User: How does this starting minibinder sit on its target, a polyhydroxyalkanoic acid system family protein from a Hyphomicrobiales bacterium?

Target: MPQPVTFTISHRLGKDEAARRLRKGFADLPTNFTPLFRINDQRWTGDRFDFSLSALAQLITGTVEVFDDNVRVELILPSLLARFASQIPGLIQREARLMLEKK

Starting binder: SAEEIRAVAARLLLLMIPYLILYLIHYLAFDEEGEEGETPEERREYRERKREMERRMREVLREIRELEREYMRLMREEEREEREERN

The two are predicted to dock like this:
């Protein structure tokens, strides 16, 4: 049973600059990171990035939306991760904050 | 064992899924078309942080690859043991 989670990551770039940087990341995204970790589909529409990937034959889908002072992430997690679903947003947010808070 | 396989699979997914998001977010943190900093020292610190982040991302991918090999080994071992028990 899939597990949806939603969270935000703050930034101070403004929407246009954040979108520019993320479009570069999307354009640079490899078809597969490893043999069992592959991107099935990816689509950038306006300020919204949609993706589908296979990890250990599990389907994961998600969305990254860009706003003036944050990006919003939605993920549909595989049921194997159901018991960890509440912890995944915090883990990602903490690491992302460390990346973005350079001072 | 089936328990070992499930544990490695969960660990792999807990690396893979955050890795994709953080891969995209590191583009948000570092401008790929330039560097930031008003002084030579600030620009040097920017470059050092960027390289360190890229190294950490490569290390995560290496760990994923190692665990994938372990996962595949365990899957093959479990299949062989099940076949032997039937015989």

Reply: The binder's first helix lies along a largely hydrophobic site formed by target strands, helices and loops. The loop after it reaches target Arg20 and Arg21, while the second helix touches target Leu36 and Met99. All structures and outcomes here are computed predictions, untested by experiment.

User: Taking this binder as the parent sequence, what happens with leucine 14 to phenylalanine, isoleucine 25 to leucine, tyrosine 27 to methionine and methionine 75 to glutamate?

Reply: The variant underperforms in silico. Binder Met27 lacks the tyrosine's hydrogen bond to target Asp28, and binder Phe14 keeps target Phe84 but loses Leu81 and Ile88. With the mutations made together, none can be singled out.

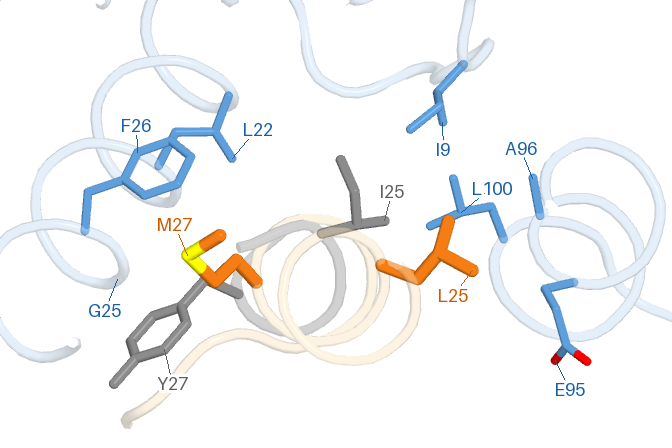
Isoleucine 25 to leucine and tyrosine 27 to methionine near target Ile9 and Gly25, with old side chains gray, new ones orange and target residues blue. Each close-up shows one of several predicted models, with close polar atoms joined by dashes; the text goes by what most predictions agree on, which may be fewer bonds.

User: And alanine 9 to valine, leucine 13 to phenylalanine, leucine 22 to valine and leucine 61 to methionine?

Reply: The calculation disfavors them. Binder Val9 and Met61 make fuller contact, but the shorter Val22 no longer reaches target Ala96 and Met99, which may outweigh those gains.

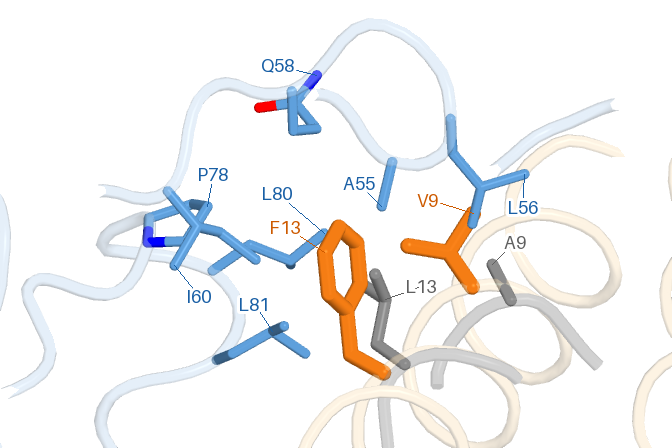
Leucine 13 to phenylalanine and alanine 9 to valine, with target Leu56, Ile60 and Leu80.

User: What about leucine 28 to phenylalanine, alanine 29 to glutamine, glutamate 33 to leucine and methionine 53 to leucine?

Reply: This variant underperforms badly in silico. Binder Leu28 nestles among target Leu13, Ala18, Leu22 and Val71; phenylalanine keeps only Leu22, suggesting a poor fit for the ring. Binder Leu33 also forfeits the salt bridge to target Arg20.

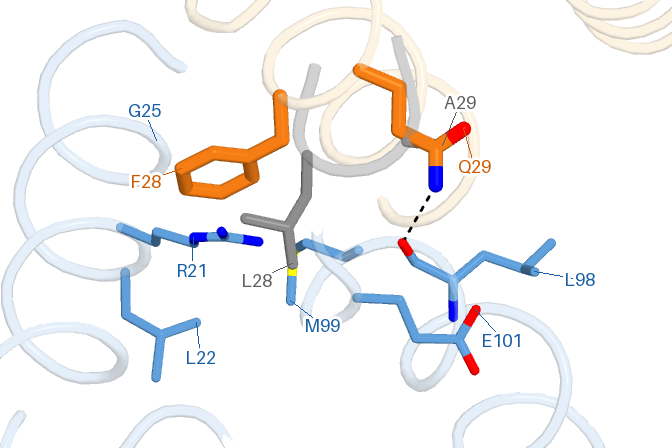
Leucine 28 to phenylalanine and alanine 29 to glutamine near target Leu22 and Met99, with the old binder overlaid on the new pose.

User: Next, tyrosine 27 to lysine, leucine 28 to isoleucine, alanine 29 to glycine and glutamate 68 to aspartate?

Reply: They are strongly disfavored by the calculation. Binder Ile28 loses target Leu13, Ala18 and Val71, and the shorter binder Asp68 loses hydrogen bonds to target Thr34 and the Leu36 backbone. Glycine may also loosen the helix end.

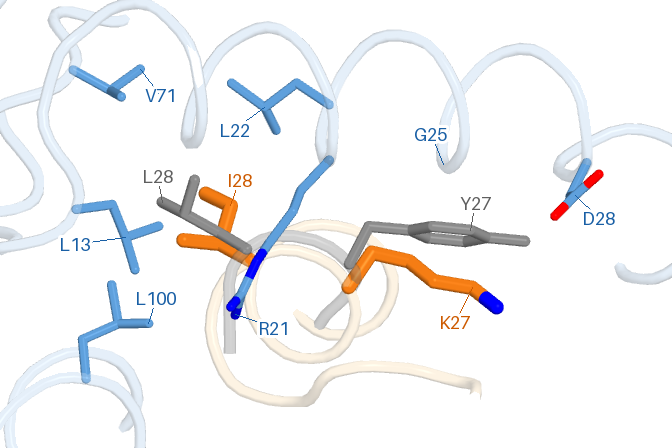
Leucine 28 to isoleucine and tyrosine 27 to lysine, with target Leu13, Leu22 and Asp28.

User: How about alanine 10 to tyrosine, leucine 12 to threonine, leucine 20 to lysine and glutamate 68 to tyrosine?

Reply: In silico, the variant underperforms by a wide margin. Binder Leu20 sits among target Phe33, Ile39, Phe51 and Leu53, and lysine retains only Leu53 while touching Phe37. A charge is probably costly in such oily surroundings. Binder position 68 again loses its hydrogen bonds.

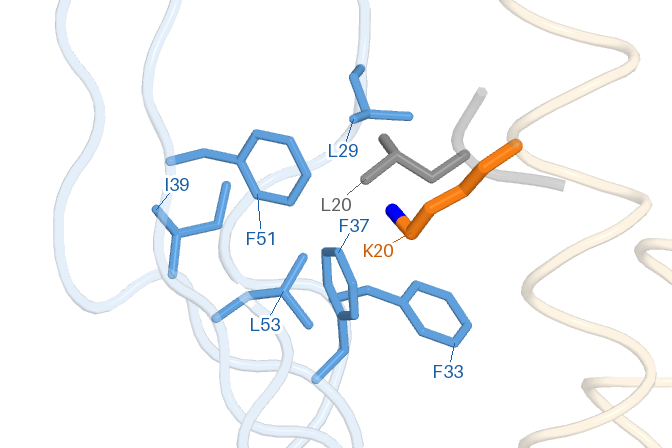
Leucine 20 to lysine among target Phe33, Phe37 and Leu53.

User: Leucine 12 to phenylalanine, leucine 28 to aspartate, aspartate 31 to glutamate and glutamate 32 to aspartate?

Reply: These are disfavored by the calculation. Binder Asp28 leaves the leucine's hydrophobic pocket and touches only target Arg21, while binder Glu31 loses the salt bridge to target Arg20. The binder settles in a different position.

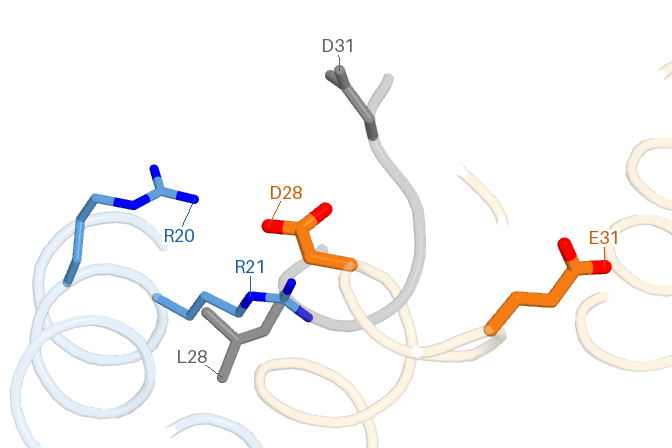
Leucine 28 to aspartate and aspartate 31 to glutamate beside target Arg20 and Arg21, with the old binder overlaid on the new pose.

User: What do leucine 22 to phenylalanine, phenylalanine 30 to valine, glutamate 36 to aspartate and leucine 61 to phenylalanine do?

Reply: Together they underperform in silico. Like valine before it, binder Phe22 loses target Ala96 and Met99. Binder Asp36, perhaps too short, drops the salt bridges to target Arg21 and Lys102.

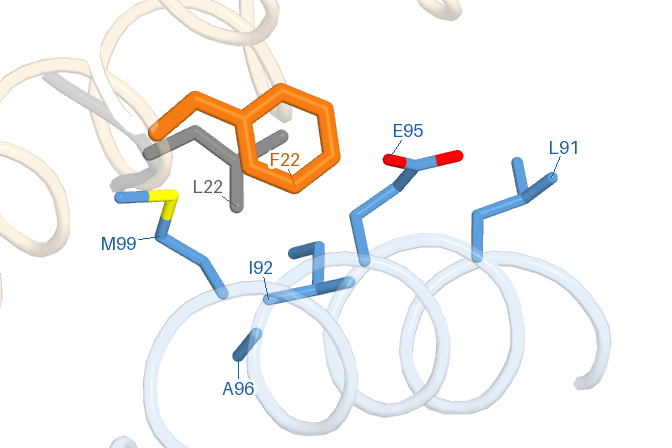
Leucine 22 to phenylalanine near target Ile92, Glu95 and Met99.

User: Consider alanine 10 to leucine, isoleucine 17 to threonine, tyrosine 23 to phenylalanine and leucine 24 to phenylalanine.

Reply: The calculation disfavors this variant. Polar binder Thr17 trades target Ile60 and Leu77 for Ile88. Binder Phe23 has no hydroxyl to bond with the target backbone, and binder Phe24 loses target Leu29.

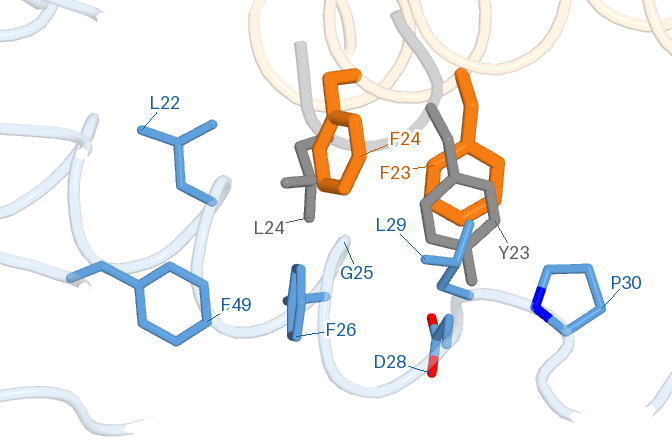
Tyrosine 23 and leucine 24 to phenylalanine, with target Gly25, Phe26 and Leu29.

User: And tyrosine 19 to tryptophan, leucine 20 to aspartate, aspartate 31 to methionine and tyrosine 71 to glutamine?

Reply: They underperform heavily in silico. Binder Asp20 only grazes target Phe33 and Phe37, again suggesting that this patch disfavors charge. Binder Gln71 also gives up most of the tyrosine's contact with target Leu36 and Leu56.

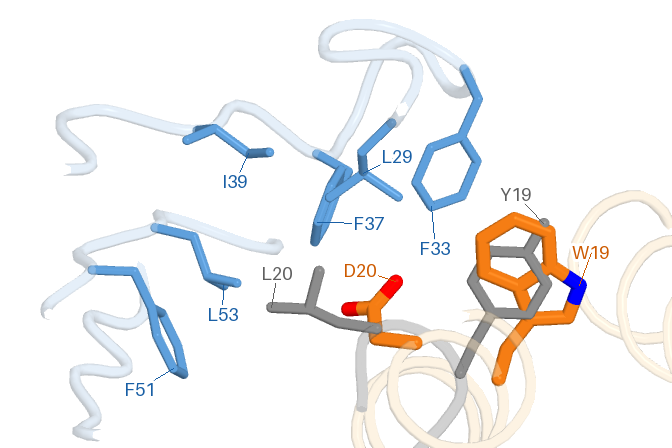
Leucine 20 to aspartate and tyrosine 19 to tryptophan, with target Phe33, Phe37 and Phe51.

User: What of isoleucine 17 to valine, aspartate 31 to proline, lysine 50 to arginine and glutamate 59 to alanine?

Reply: The variant is level with the parent sequence in silico and is not kept. Binder Val17 holds target Ile60 but loses Leu77. Binder Pro31 rests against target Arg21, shedding both a salt bridge to target Arg20 and an unfavorable approach to target Glu17. The other mutations make no lasting contact.

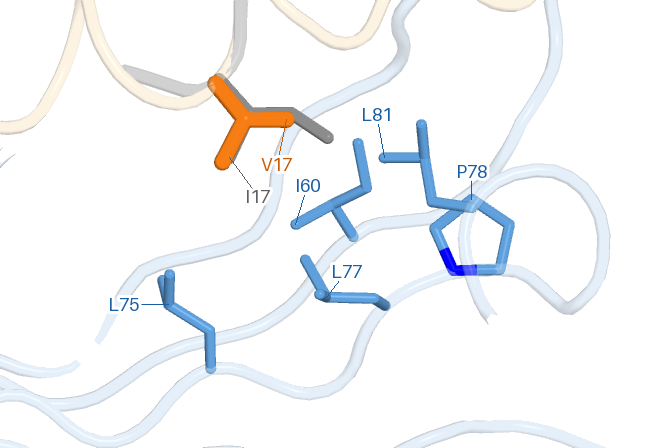
Isoleucine 17 to valine near target Ile60 and Leu77.

User: Methionine 16 to valine, histidine 26 to tryptophan, phenylalanine 30 to glutamine and glutamate 36 to tryptophan?

Reply: That set is disfavored by the calculation. Binder Met16 spans target Leu36, Phe37, Ala55 and Leu56, whereas the shorter valine reaches only Phe37. Binder Trp36 exchanges salt bridges for contact with target Met99, Leu100 and Lys102.

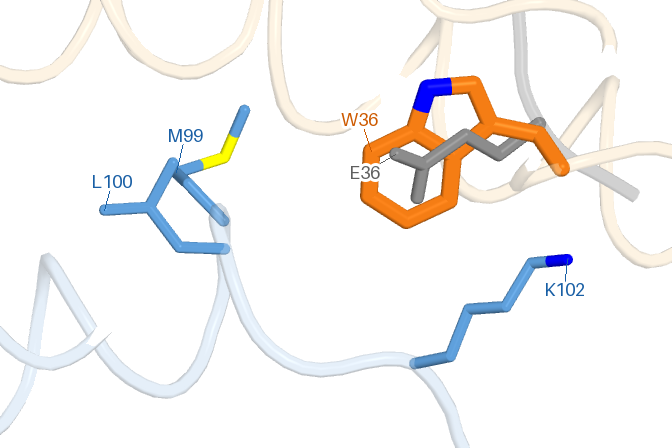
Glutamate 36 to tryptophan beside target Met99, Leu100 and Lys102, with the old binder overlaid on the new pose.

User: How do tyrosine 23 to methionine, leucine 24 to tyrosine, isoleucine 25 to methionine and methionine 72 to asparagine fare?

Reply: The calculation disfavors them sharply. Binder Met23 loses the hydrogen bond to the target backbone, and binder Asn72 hardly reaches target Leu36. Binder Tyr24 keeps target Phe26 and Leu29, though its polar tip may suit them poorly.

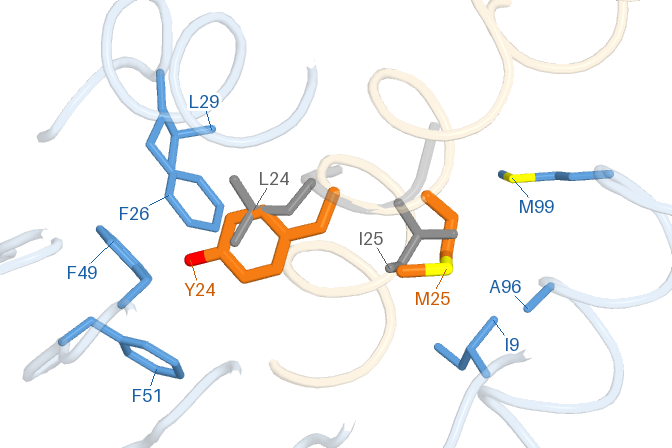
Isoleucine 25 to methionine and leucine 24 to tyrosine, with target Ile9, Phe26 and Leu29.

User: What about leucine 14 to phenylalanine, proline 18 to tyrosine, isoleucine 25 to leucine and aspartate 31 to proline?

Reply: This variant outperforms the parent sequence in silico and replaces it, carrying all four mutations forward. Binder Phe14 swaps target Leu81 for Leu91, and binder Leu25 swaps target Leu100 for Glu95 and Met99. Binder Tyr18 hydrogen-bonds to target Glu95, and removing a mid-helix proline plausibly steadies the helix. The other mutations appeared earlier in variants that brought no gain, which points toward Tyr18 without isolating it.

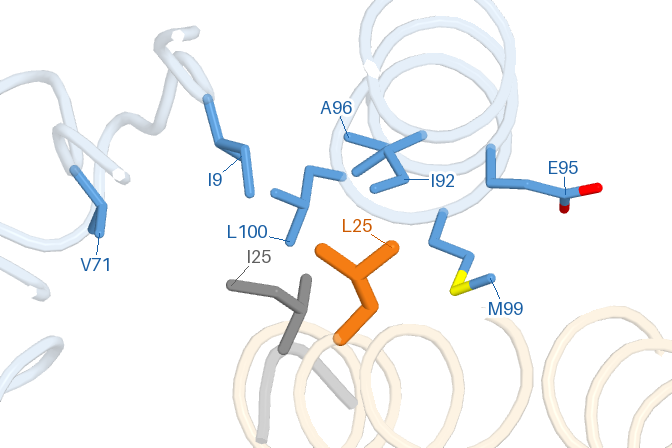
Isoleucine 25 to leucine among target Ile9, Ala96 and Met99.

User: From there, leucine 13 to threonine, isoleucine 17 to arginine, tyrosine 19 to methionine and isoleucine 21 to methionine?

Reply: The result underperforms in silico. Binder Thr13 hydrogen-bonds to target Gln58 but loses Ala55 and Pro78. Binder Arg17 brings a probably unfavorable charge against target Leu75 and Leu77, and the binder moves within the site.

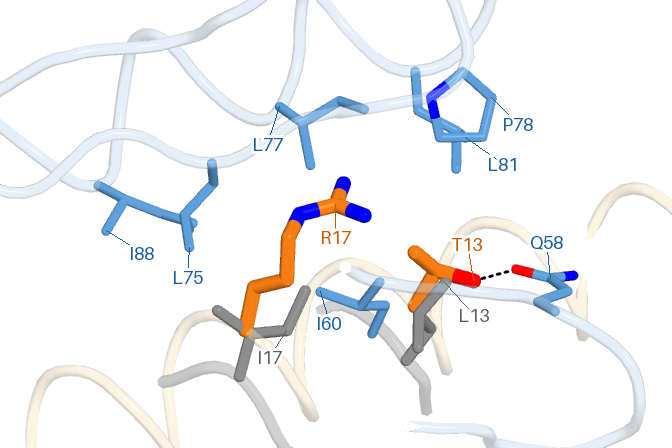
Leucine 13 to threonine and isoleucine 17 to arginine, with target Gln58, Leu75 and Leu77.

User: Leucine 13 to methionine, leucine 24 to lysine, leucine 28 to isoleucine and glutamate 35 to glutamine?

Reply: They are heavily disfavored by the calculation. Binder Met13 broadens its contacts, but binder Lys24 loses the ring of target Phe26, binder Ile28 loses target Ala18, and neutral binder Gln35 gives up a salt bridge to target Arg21.

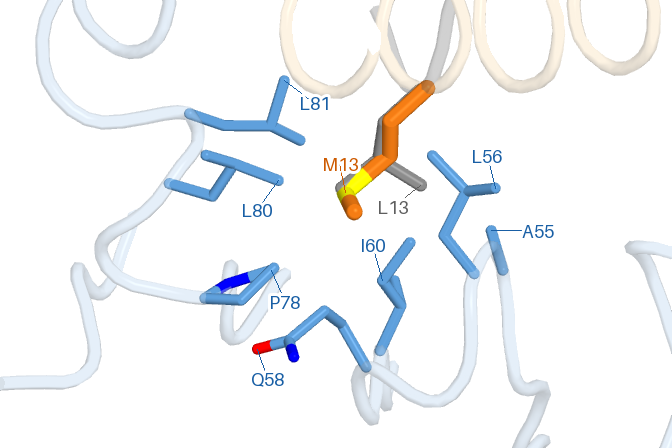
Leucine 13 to methionine among target Ala55, Ile60 and Leu81.

User: And isoleucine 21 to leucine, histidine 26 to tyrosine, methionine 53 to alanine and asparagine 87 to glycine?

Reply: The calculation favors this variant, which becomes the parent sequence with all four mutations. Their own contacts don't explain why: binder Leu21 still meets target Ile92, binder Tyr26 and Ala53 stay by target Met99, and binder Gly87 makes no lasting contact. Elsewhere, binder Met16 regains target Phe37 and Ala55. Binder Tyr18 loses its bond to target Glu95, so that bond seems dispensable.

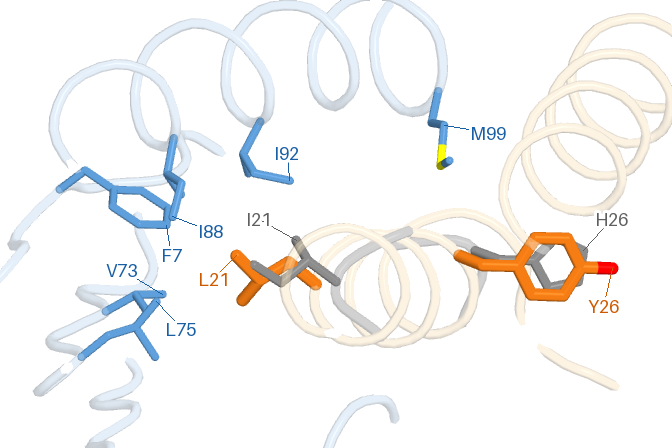
Isoleucine 21 to leucine and histidine 26 to tyrosine, with target Ile92 and Met99.

User: What happens with isoleucine 17 to tyrosine, tyrosine 23 to phenylalanine, tyrosine 27 to glutamine and leucine 28 to lysine?

Reply: The variant underperforms severely in silico, and the binder cannot be placed reliably, so its new contacts are unknown. Plausible costs include a charge at the pocket-filling binder position 28 and the removal of the hydroxyls that bond to the target's Gly25 to Leu29 stretch.

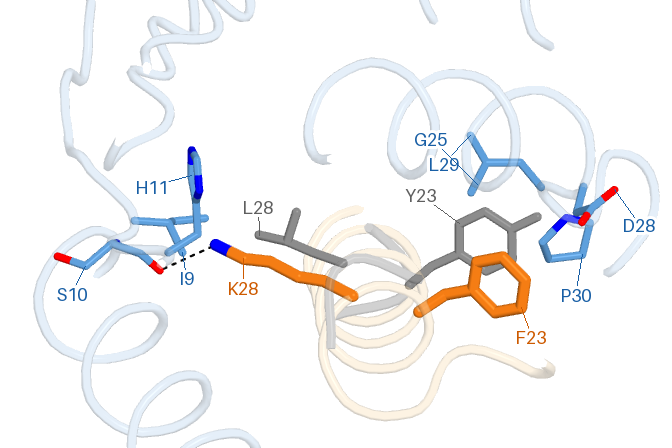
Leucine 28 to lysine and tyrosine 23 to phenylalanine, with target His11, Gly25 and Leu29.

User: Isoleucine 17 to methionine, leucine 25 to lysine, leucine 28 to isoleucine and leucine 61 to methionine?

Reply: The calculation disfavors the combination, and the binder repositions. Binder Ile28 keeps the leucine's contacts this time, but binder Lys25 retains only target Ile9, losing Ile92, Glu95, Ala96 and Met99. Charge likely suits that mostly hydrophobic surface poorly.

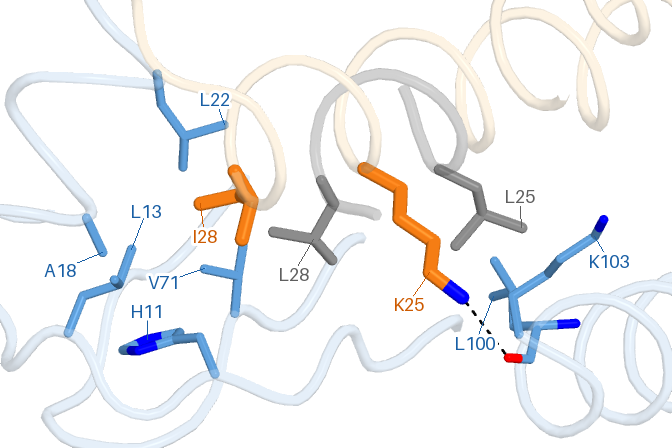
Leucine 28 to isoleucine and leucine 25 to lysine, with target Leu13, Leu22 and Leu100.

User: How about alanine 10 to proline, tyrosine 23 to histidine, tyrosine 27 to tryptophan and arginine 56 to tyrosine?

Reply: In silico they roughly match the parent sequence, which stays. Binder His23 preserves the hydrogen bond to the backbone of target Gly25. Binder Trp27 covers target Lys24, Gly25 and Asp28 without the tyrosine's bond, suggesting the ring matters more. Binder Tyr56 still touches target Glu95, though the salt bridge goes.

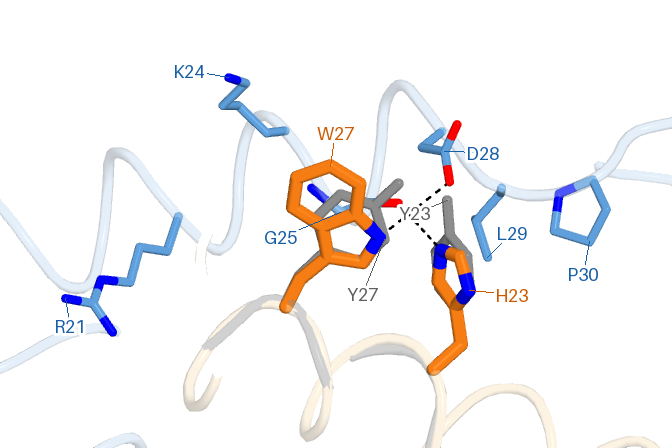
Tyrosine 23 to histidine and tyrosine 27 to tryptophan, with target Lys24, Gly25 and Asp28.

User: Which design is best overall?

Reply: The present parent sequence, which outperforms the start in silico and has a confidently predicted interface. It carries the new binder residues Phe14, Tyr18, Leu21, Leu25, Tyr26, Pro31, Ala53 and Gly87.

Final binder: SAEEIRAVAARLLFLMIYYLLLYLLYYLAFPEEGEEGETPEERREYRERKREAERRMREVLREIRELEREYMRLMREEEREEREERG

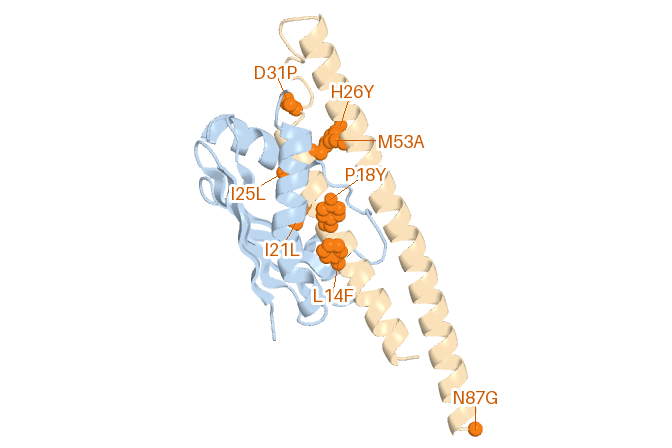
The whole final complex, with the target pale blue, the binder pale orange and side chains that differ from the start as orange spheres.

User: So what does this target want from a binder?

Reply: The predictions favor a helix with a long hydrophobic face, though grouped mutations make each preference an inference. On the binder, they favor leucine at 28 for the pocket by target Leu13, Ala18 and Leu22, and leucines at 20 and 24 against target Phe37 and Phe26. Leucine also suits 13, 21, 22 and 25, with methionine at 16 and isoleucine or valine at 17. Phe14 and Tyr18 together cover the target helix from Phe84 to Ile92.

Around target Gly25, they favor a hydrogen-bonding ring at binder position 23 and a large aromatic at 27. Proline is accepted in the binder's loop at 31, while the better designs lack it at 18.

The calculation disfavors every variant with a charge at binder position 17, 20, 24, 25 or 28, and every one that replaces Leu28, even with isoleucine. Extra contacts elsewhere do not rescue them.